Interviewer: What surface does this minibinder cover on its target, the molybdopterin synthase sulfur carrier subunit?

The target sequence is: MKVLYFAEIKEILQKDTDQFQIDDEMTVEAFKQYLFEKYPEIDGKKFQIALNEEFVQPHEKINQSDVVALIPPVSGG

The starting binder, of 84 residues, is: EMQFLRFLAALFKKSRGILRGMQARGEEISEADVERLAERVYQELVGRFNVSEAEKARIREIHLAFLLAFLRRHRKQVARARAQ

In silico complex, binder last:
Amino acid sequence: MKVLYFAEIKEILQKDTDQFQIDDEMTVEAFKQYLFEKYPEIDGKKFQIALNEEFVQPHEKINQSDVVALIPPVSGG
Amino acid sequence: EMQFLRFLAALFKKSRGILRGMQARGEEISEADVERLAERVYQELVGRFNVSEAEKARIREIHLAFLLAFLRRHRKQVARARAQ
Repeated sequence: MKVLYFAEIKEILQKDTDQFQIDDEMTVEAFKQYLFEKYPEIDGKKFQIALNEEFVQPHEKINQSDVVALIPPVSGG
Repeated sequence: EMQFLRFLAALFKKSRGILRGMQARGEEISEADVERLAERVYQELVGRFNVSEAEKARIREIHLAFLLAFLRRHRKQVARARAQ
């Protein structure tokens, strides 16, 4: 599973991509919890999840071949 | 903020359809092709959404990054199939 980081998330983590190995499908909700455990510095940040070019709900599934993007809000909008 | 996400979603939907069509026709797709597609689709849709210049810049960045990631994933799948 490939992850893309943008804006403040990219700045906090100091990278624009990550690669995670998952054994099976996981929900968007489960992925967010895993990510916050791995990177406490972004816990509590607001962002939308896009999965393979679609915005998704927390219950939807992610698999190893997917591309996931964390899209934080743009201030001043 | 709602306009930002709506614009980005519209770009994703349009670009994905075009790329999938190209792949279904067996067309070779370069990174330069993806860059041109991203800009063309952006220009086609930008007038339909009221977003700031900062939002436009962010949208172009995200849209292109996703399309390139999509292309690279497809190339890996094709390369594996041919190597077998």

Designer: Its first and third helices cover a patch of strands and loops, where the target's Phe6, Phe55, Ile71 and Val74 offer nonpolar surface beside the polar Asn52, Glu53 and Glu54. All structures and outcomes here are computed rather than measured, so each verdict on binding is a prediction drawn from a modeled interface score. Each variant is built on the baseline, the best design so far, and compared with it.

Interviewer: What happens with valine in place of the binder's Glu55 and alanine in place of its Phe66?

Designer: Glu55 rests against the target's Val74, while Phe66 reaches its Leu4, Ala50, Asn52, Glu53, Val67 and Ala69. The variant is inferior by the score and has no reliable docked position. Alanine may leave too much space unfilled, though either change could be responsible.

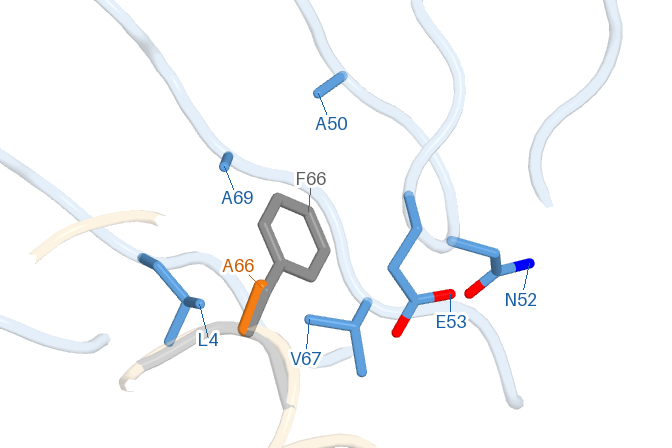
Alanine in place of Phe66, overlaid on the baseline pose near target Leu4, Glu53 and Val67, with the old side chain gray, the new one orange and target residues blue. Here and below, any dashes link polar atoms that lie close in one sampled model; some don't hold up in repeat predictions, and the text doesn't count them.

Interviewer: And valine in place of Phe12, with histidine in place of Phe66?

Designer: Phe12 lies against the target's Glu53 and Phe55, next to the patch under Phe66. By the score this pair is inferior, and its placement is uncertain. Valine may cover too little, or polar histidine may suit that largely nonpolar patch poorly.

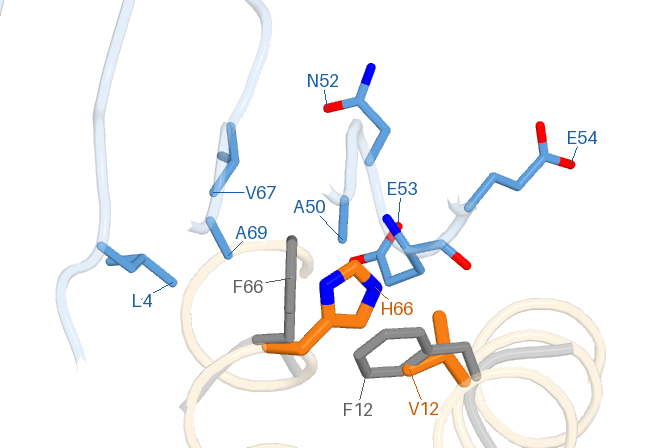
Histidine in place of Phe66 and valine in place of Phe12, overlaid on the baseline pose near target Ala50, Glu53 and Val67.

Interviewer: What about asparagine in place of both Glu1 and Phe4?

Designer: Glu1 touches the target's Pro73, and Phe4 its Ile71 and Val74. The result is inferior, with no dependable pose. A small amide is probably a poor substitute for a ring against those hydrocarbon side chains.

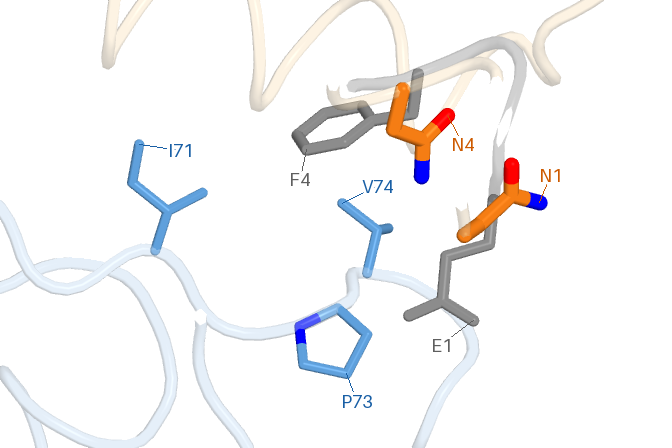
Asparagine in place of Phe4 and Glu1, near target Ile71, Pro73 and Val74.

Interviewer: Suppose there is valine in place of Leu8 and asparagine in place of Arg73.

Designer: Leu8 meets the target's Phe55 and Ile71, and Arg73 hydrogen-bonds to its Asn52. The score is about level, so the baseline stays. Val8 keeps only the Phe55 contact, while Asn73 bonds to the backbone of target Ser65 and touches Val67. Gains and losses may cancel.

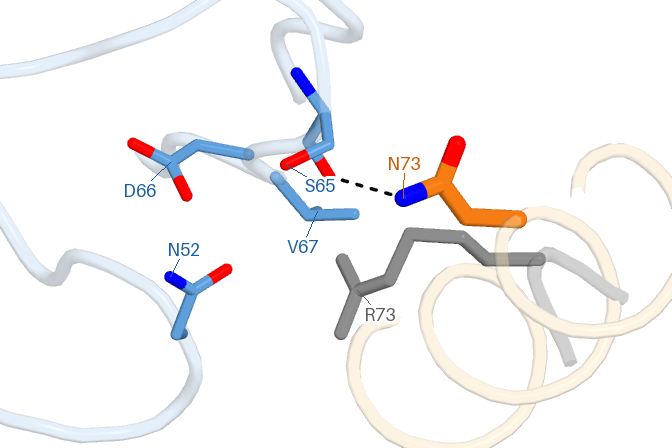
Asparagine in place of Arg73, near target Asn52, Ser65 and Val67.

Interviewer: How does leucine fare in place of both Glu55 and Ile62?

Designer: Glu55 contacts the target's Val74, and Ile62 sits against its Phe6 and Ile71. This variant scores as inferior and cannot be placed reliably. Leucine branches differently from isoleucine and might fit less well, but the loss of Glu55 could matter too.

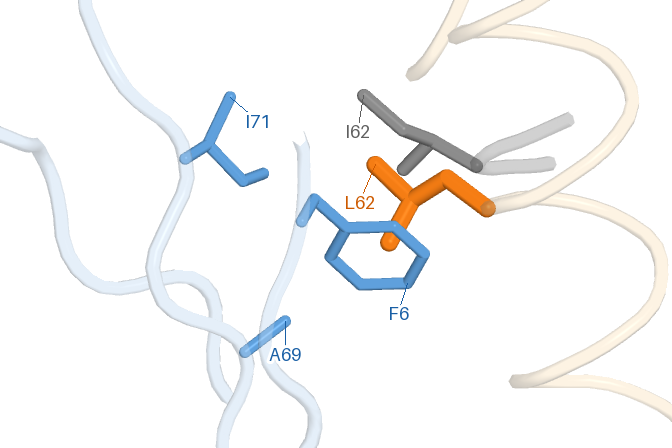
Leucine in place of Ile62, near target Phe6, Ala69 and Ile71.

Interviewer: And tyrosine in place of Glu55, again with leucine in place of Ile62?

Designer: The same contacts with target Val74, Phe6 and Ile71 are at stake. It too is inferior, with an unsettled pose. Suspicion falls on the shared leucine, yet both variants also remove the glutamate.

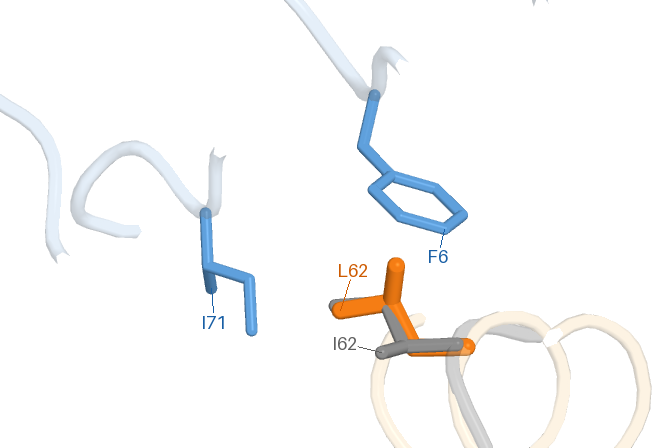
Leucine in place of Ile62, overlaid on the baseline pose near target Phe6 and Ile71.

Interviewer: What of methionine in place of Phe4 and serine in place of Phe12?

Designer: Phe4 covers the target's Ile71 and Val74, and Phe12 its Glu53 and Phe55. The score rates the variant inferior. No trustworthy pose emerges, plausibly because the first helix gives up two broad packing surfaces at once.

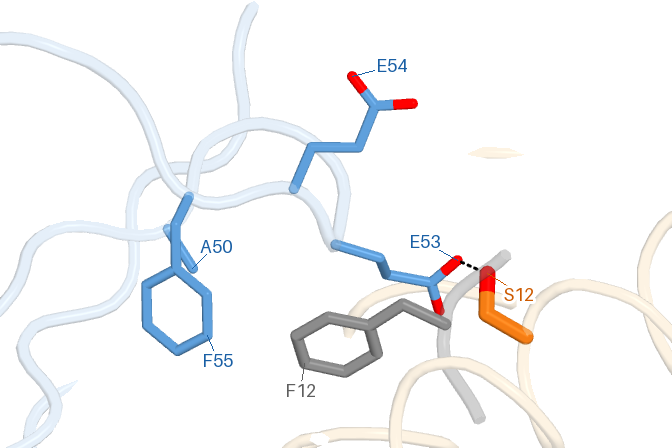
Serine in place of Phe12, near target Glu53 and Phe55.

Interviewer: What does arginine do in place of both Leu8 and Ala9?

Designer: Both original residues touch the target's Phe55, and Leu8 also reaches its Ile71. The outcome is inferior, without a clear docking arrangement. Long, charged side chains are probably costly to bury against that nonpolar surface.

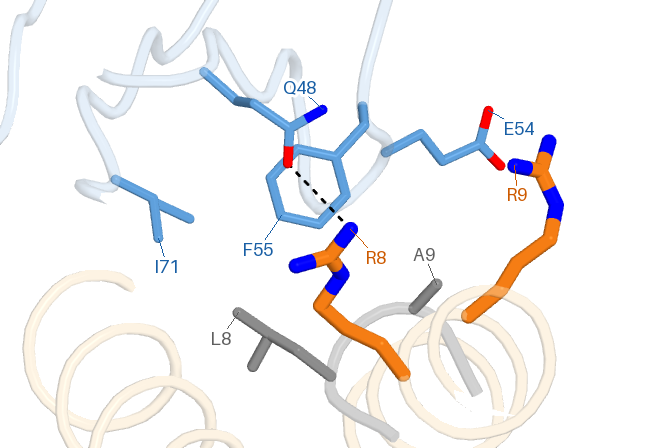
Arginine in place of Leu8 and Ala9, near target Phe55 and Ile71.

Interviewer: How about serine in place of Glu1 and tyrosine in place of Phe4?

Designer: Glu1 leans on the target's Pro73, and Phe4 on its Ile71 and Val74. This variant is superior by the score, and both changes enter the baseline. Tyr4 keeps the ring's contacts, Ser1 has no steady partner, and the binder's Glu61 now touches target Phe6. Keeping a ring while adding a hydroxyl may suit this site, but neither change can be credited alone.

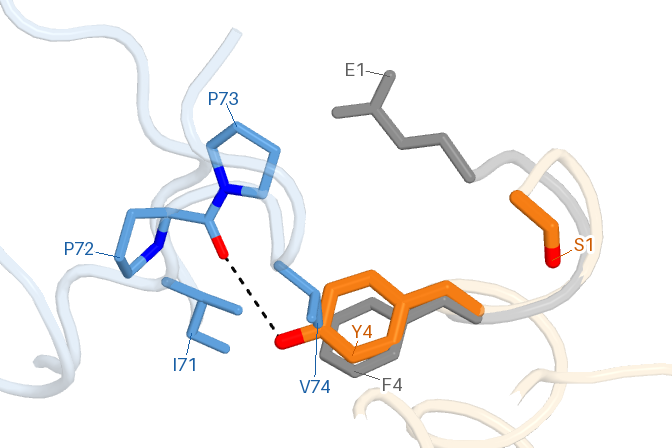
Tyrosine in place of Phe4 and serine in place of Glu1, near target Ile71, Pro73 and Val74.

Interviewer: From there, what about isoleucine in place of Tyr4 and valine in place of Ala65?

Designer: Tyr4 lies on the target's Ile71 and Val74, and Ala65 on its Phe6. The pair comes out inferior, with no reliable pose. Both replacements branch close to the backbone, which helices tend to disfavor, and valine may also crowd Phe6.

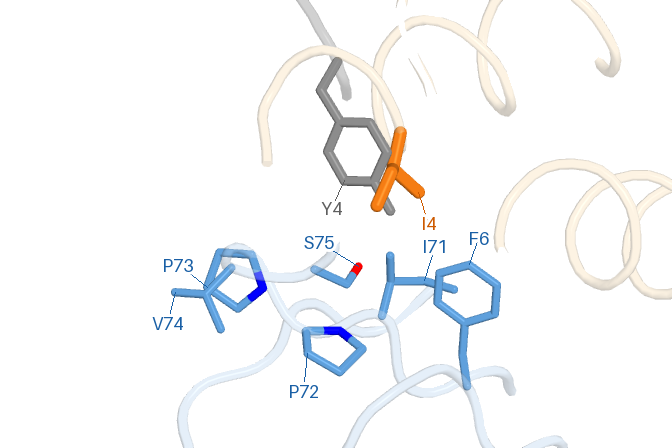
Isoleucine in place of Tyr4, near target Ile71, Pro72 and Val74.

Interviewer: And histidine in place of Phe12, with leucine in place of Arg73?

Designer: Phe12 contacts the target's Glu53 and Phe55. In this baseline, Arg73 hydrogen-bonds to target Asn52 and the Ser65 backbone, and touches Val67. By the score, the variant is inferior. His12 retains only Glu53, and Leu73 merely grazes Ser65 and Val67. The binder's Tyr4 and Leu8 also lose target Ile71, and its Leu5 loses target Gln48, suggesting a looser first helix on top of the missing hydrogen bonds.

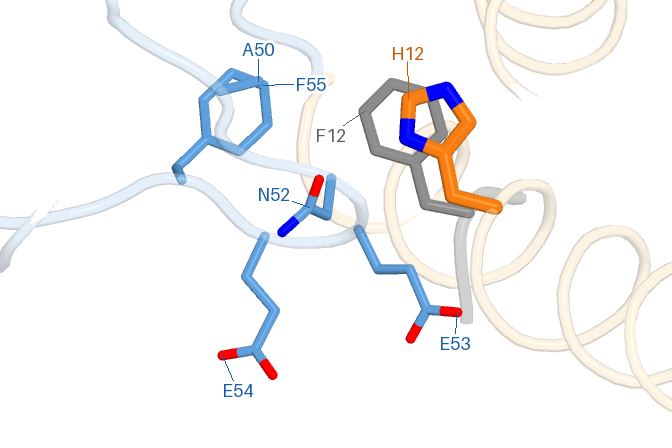
Histidine in place of Phe12, near target Glu53 and Phe55.

Interviewer: What does valine in place of Ala9 do by itself?

Designer: Ala9 sits against the target's Phe55. This single change is inferior and leaves the pose uncertain. The position may have room for little more than a methyl group, or the helix may prefer alanine.

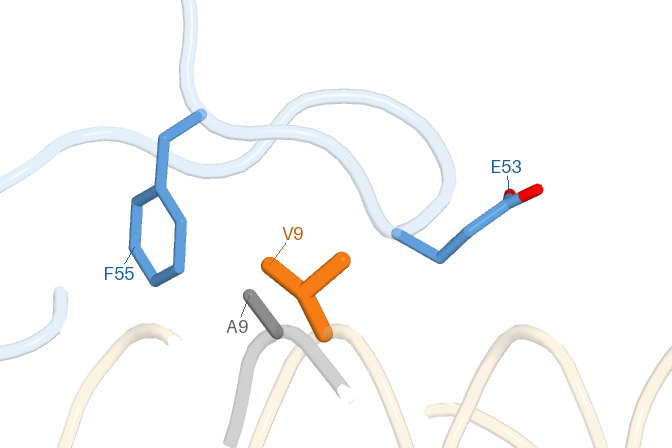
Valine in place of Ala9, near target Glu53 and Phe55.

Interviewer: Consider glutamate in place of Arg58 and methionine in place of Ile62.

Designer: Arg58 touches the target's Ala7 and Val74, and Ile62 its Phe6 and Ile71. The score is essentially unchanged, and neither change is kept. Both new residues preserve those contacts, although the binder's Arg73 loses its bond to target Asn52. Packing may matter more than charge at position 58, and flexible methionine seems able to stand in for isoleucine.

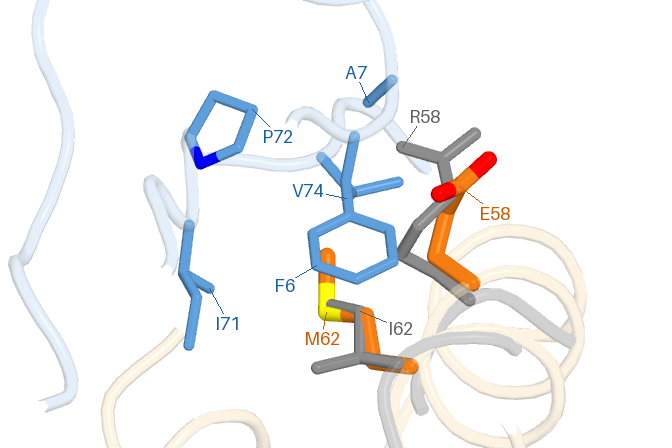
Glutamate in place of Arg58 and methionine in place of Ile62, near target Phe6, Ala7, Ile71 and Val74.

Interviewer: What about phenylalanine in place of Leu8 and alanine in place of Arg73?

Designer: Leu8 meets the target's Phe55 and Ile71, and Arg73 its Asn52, Ser65 and Val67. This combination ranks as inferior. Phe8 keeps leucine's partners, but Ala73 has no lasting contact. The binder's Arg58 gains a hydrogen bond to the target's Pro72 backbone, while Tyr4, Leu5 and Ala9 lose target Ile71, Gln48 and Phe55 respectively. The larger ring may lift its neighbors away, and losing arginine's bonds may add to the cost.

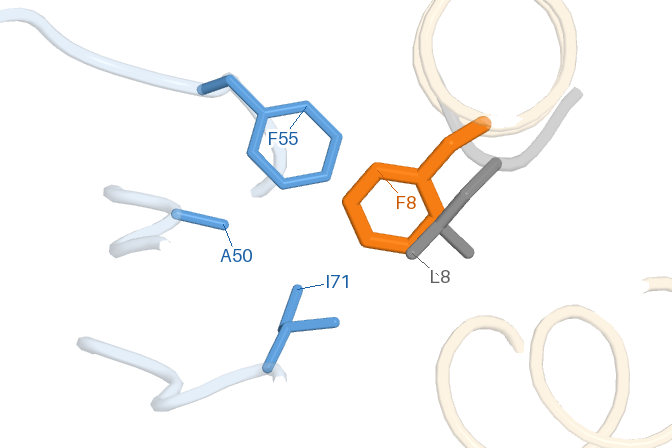
Phenylalanine in place of Leu8, near target Ala50, Phe55 and Ile71.

Interviewer: And valine in place of Phe66, alone?

Designer: Phe66 spreads across the target's Leu4, Ala50, Asn52, Glu53, Val67 and Ala69. Valine proves superior by the score and joins the baseline. It touches only Glu53; the binder's Arg16 also gains contact with that residue, and Arg73 loses target Val67. These contacts do not explain the gain. A compact nonpolar group may fit more comfortably, though the earlier alanine and histidine came with other changes, which blurs the comparison.

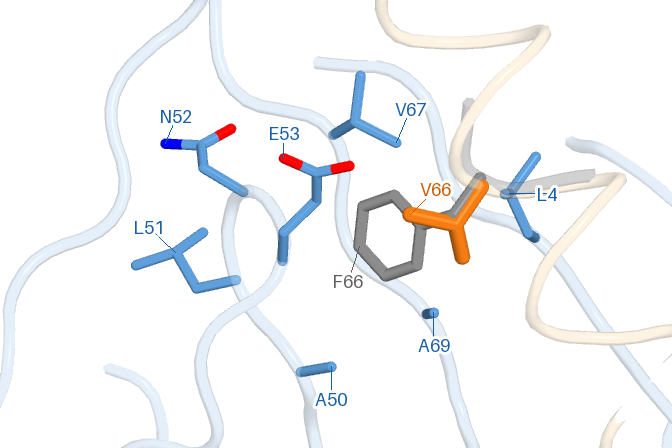
Valine in place of Phe66, near target Leu4, Glu53 and Val67.

Interviewer: What follows from tyrosine in place of Leu8 and leucine in place of Phe12?

Designer: Both original residues flank the target's Phe55, with Leu8 also on its Ile71 and Phe12 on its Glu53. The variant is far inferior and has no dependable placement. Position 8 may lack room for a ring, while position 12 may need one.

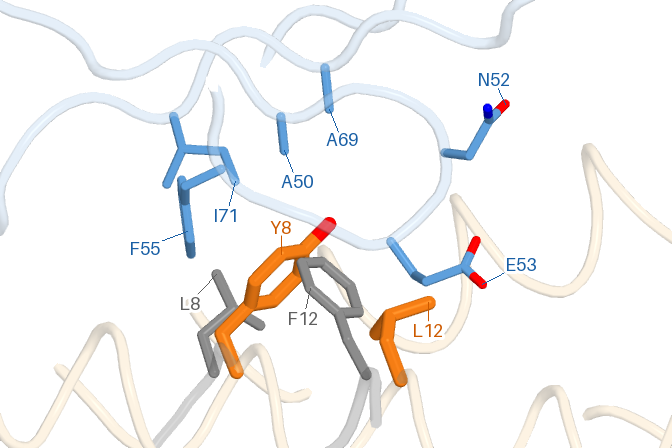
Tyrosine in place of Leu8 and leucine in place of Phe12, near target Glu53, Phe55 and Ile71.

Interviewer: How about arginine in place of Tyr4 and alanine in place of Arg16?

Designer: Here Tyr4 touches the target's Ile71 and Val74 and hydrogen-bonds to its Pro72 backbone. Arg16 lies along target Glu53 and Glu54, forming a salt bridge with the latter. The result is inferior by a wide margin, with no reliable pose. Putting a charge where the ring was could be responsible, as could stripping away Arg16's contacts.

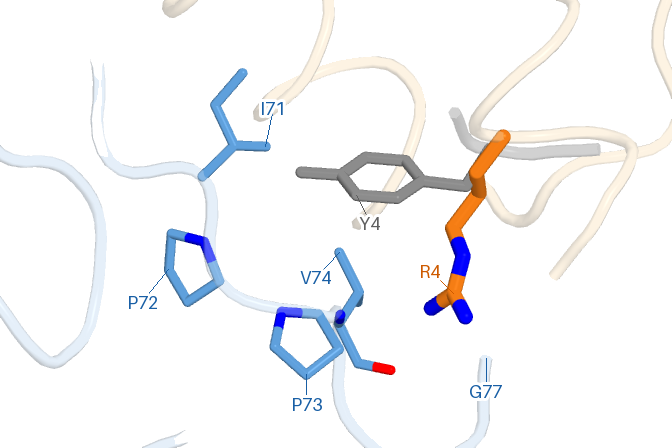
Arginine in place of Tyr4, overlaid on the baseline pose near target Ile71, Pro72 and Val74.

Interviewer: And glycine in place of Phe70, with glutamate in place of Arg72?

Designer: Phe70 only brushes the target's Glu53, and Arg72 sits near its Lys2, another positive charge. By the score this variant is far superior, and it becomes the baseline. Glu72 forms a salt bridge with Lys2, while Gly70 scarcely meets Glu53. The binder's Arg73 regains target Val67, though Tyr4 loses target Ile71 and Arg16 loses its packing with Glu53 and its bridge to Glu54. Turning repulsion into attraction is a likely reason, but glycine's share cannot be separated out.

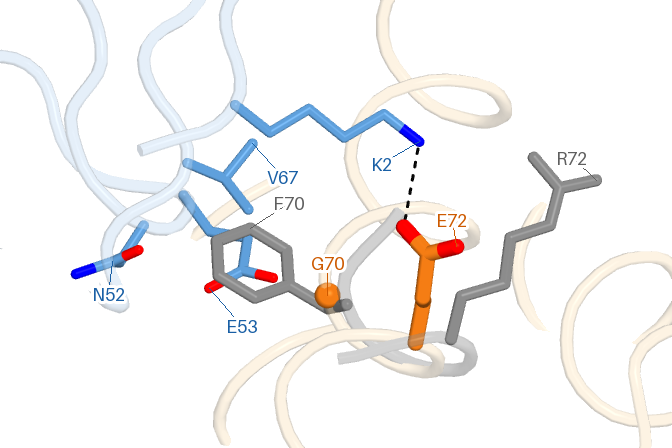
Glycine in place of Phe70 and glutamate in place of Arg72, near target Lys2 and Glu53.

Interviewer: What about isoleucine in place of Phe12 and valine in place of Arg73?

Designer: Phe12 now contacts the target's Glu53, Phe55 and Ile71. Arg73 hydrogen-bonds to target Asn52 and the Ser65 backbone, touches Val67 and forms a salt bridge with Asp66. The score puts this variant down as far inferior. Ile12 keeps only Glu53, and Val73 hardly reaches Ser65 and Val67. The binder's Arg16 trades a hydrogen bond to the backbone of target Glu53 for packing and a salt bridge with that residue, apparently too little to offset the losses.

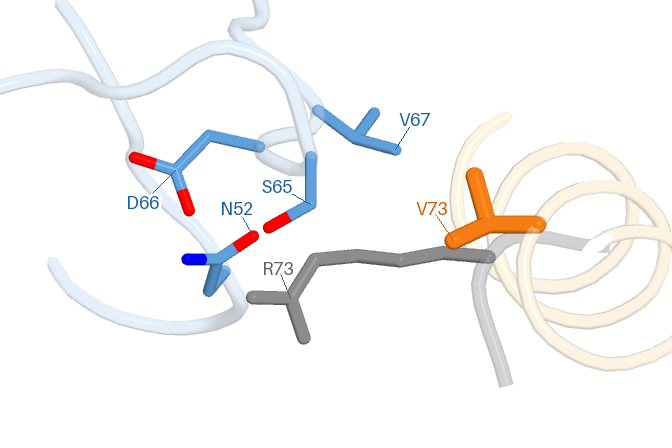
Valine in place of Arg73, near target Asn52, Ser65, Asp66 and Val67.

Interviewer: Which design stands highest overall?

Designer: The one carrying Ser1, Tyr4, Val66, Gly70 and Glu72. It is far superior to the start by the score, and its interface is predicted with confidence.

Its sequence is: SMQYLRFLAALFKKSRGILRGMQARGEEISEADVERLAERVYQELVGRFNVSEAEKARIREIHLAVLLAGLERHRKQVARARAQ

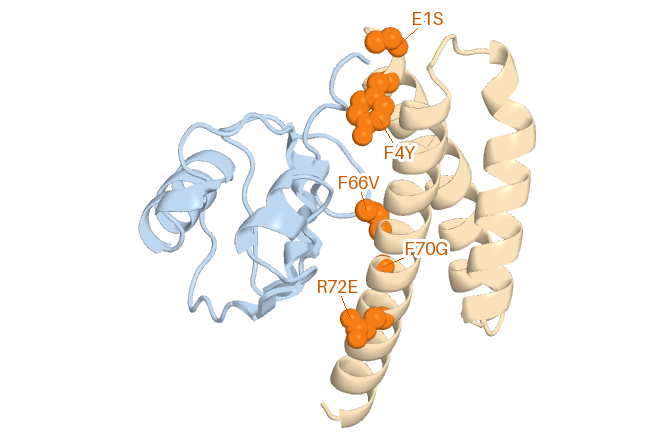
The whole final complex, with the target pale blue, the binder pale orange and side chains that differ from the start as orange spheres.

Interviewer: So what does this target want from a binder?

Designer: On the first helix, the predictions favor an aromatic ring at position 4 against the target's Val74, with Leu5, a modest aliphatic residue at 8, alanine at 9 and phenylalanine at 12 gathered around its Phe55. On the third, they favor isoleucine or perhaps methionine at 62 and alanine at 65 over target Phe6, and valine rather than phenylalanine at 66. Around that core they favor complementary polar groups: Glu61 by target Lys10, Glu72 by target Lys2, and a hydrogen-bonding residue such as arginine at 73 by target Asn52, Ser65 and Asp66.

They disfavor bulk or charge at binder positions 8 and 9, loss of the rings at 4 and 12, nonpolar residues at 73, and a positive charge facing target Lys2. Most of these preferences are inferred from paired changes; only those for alanine over valine at 9 and valine over phenylalanine at 66 rest on a single change.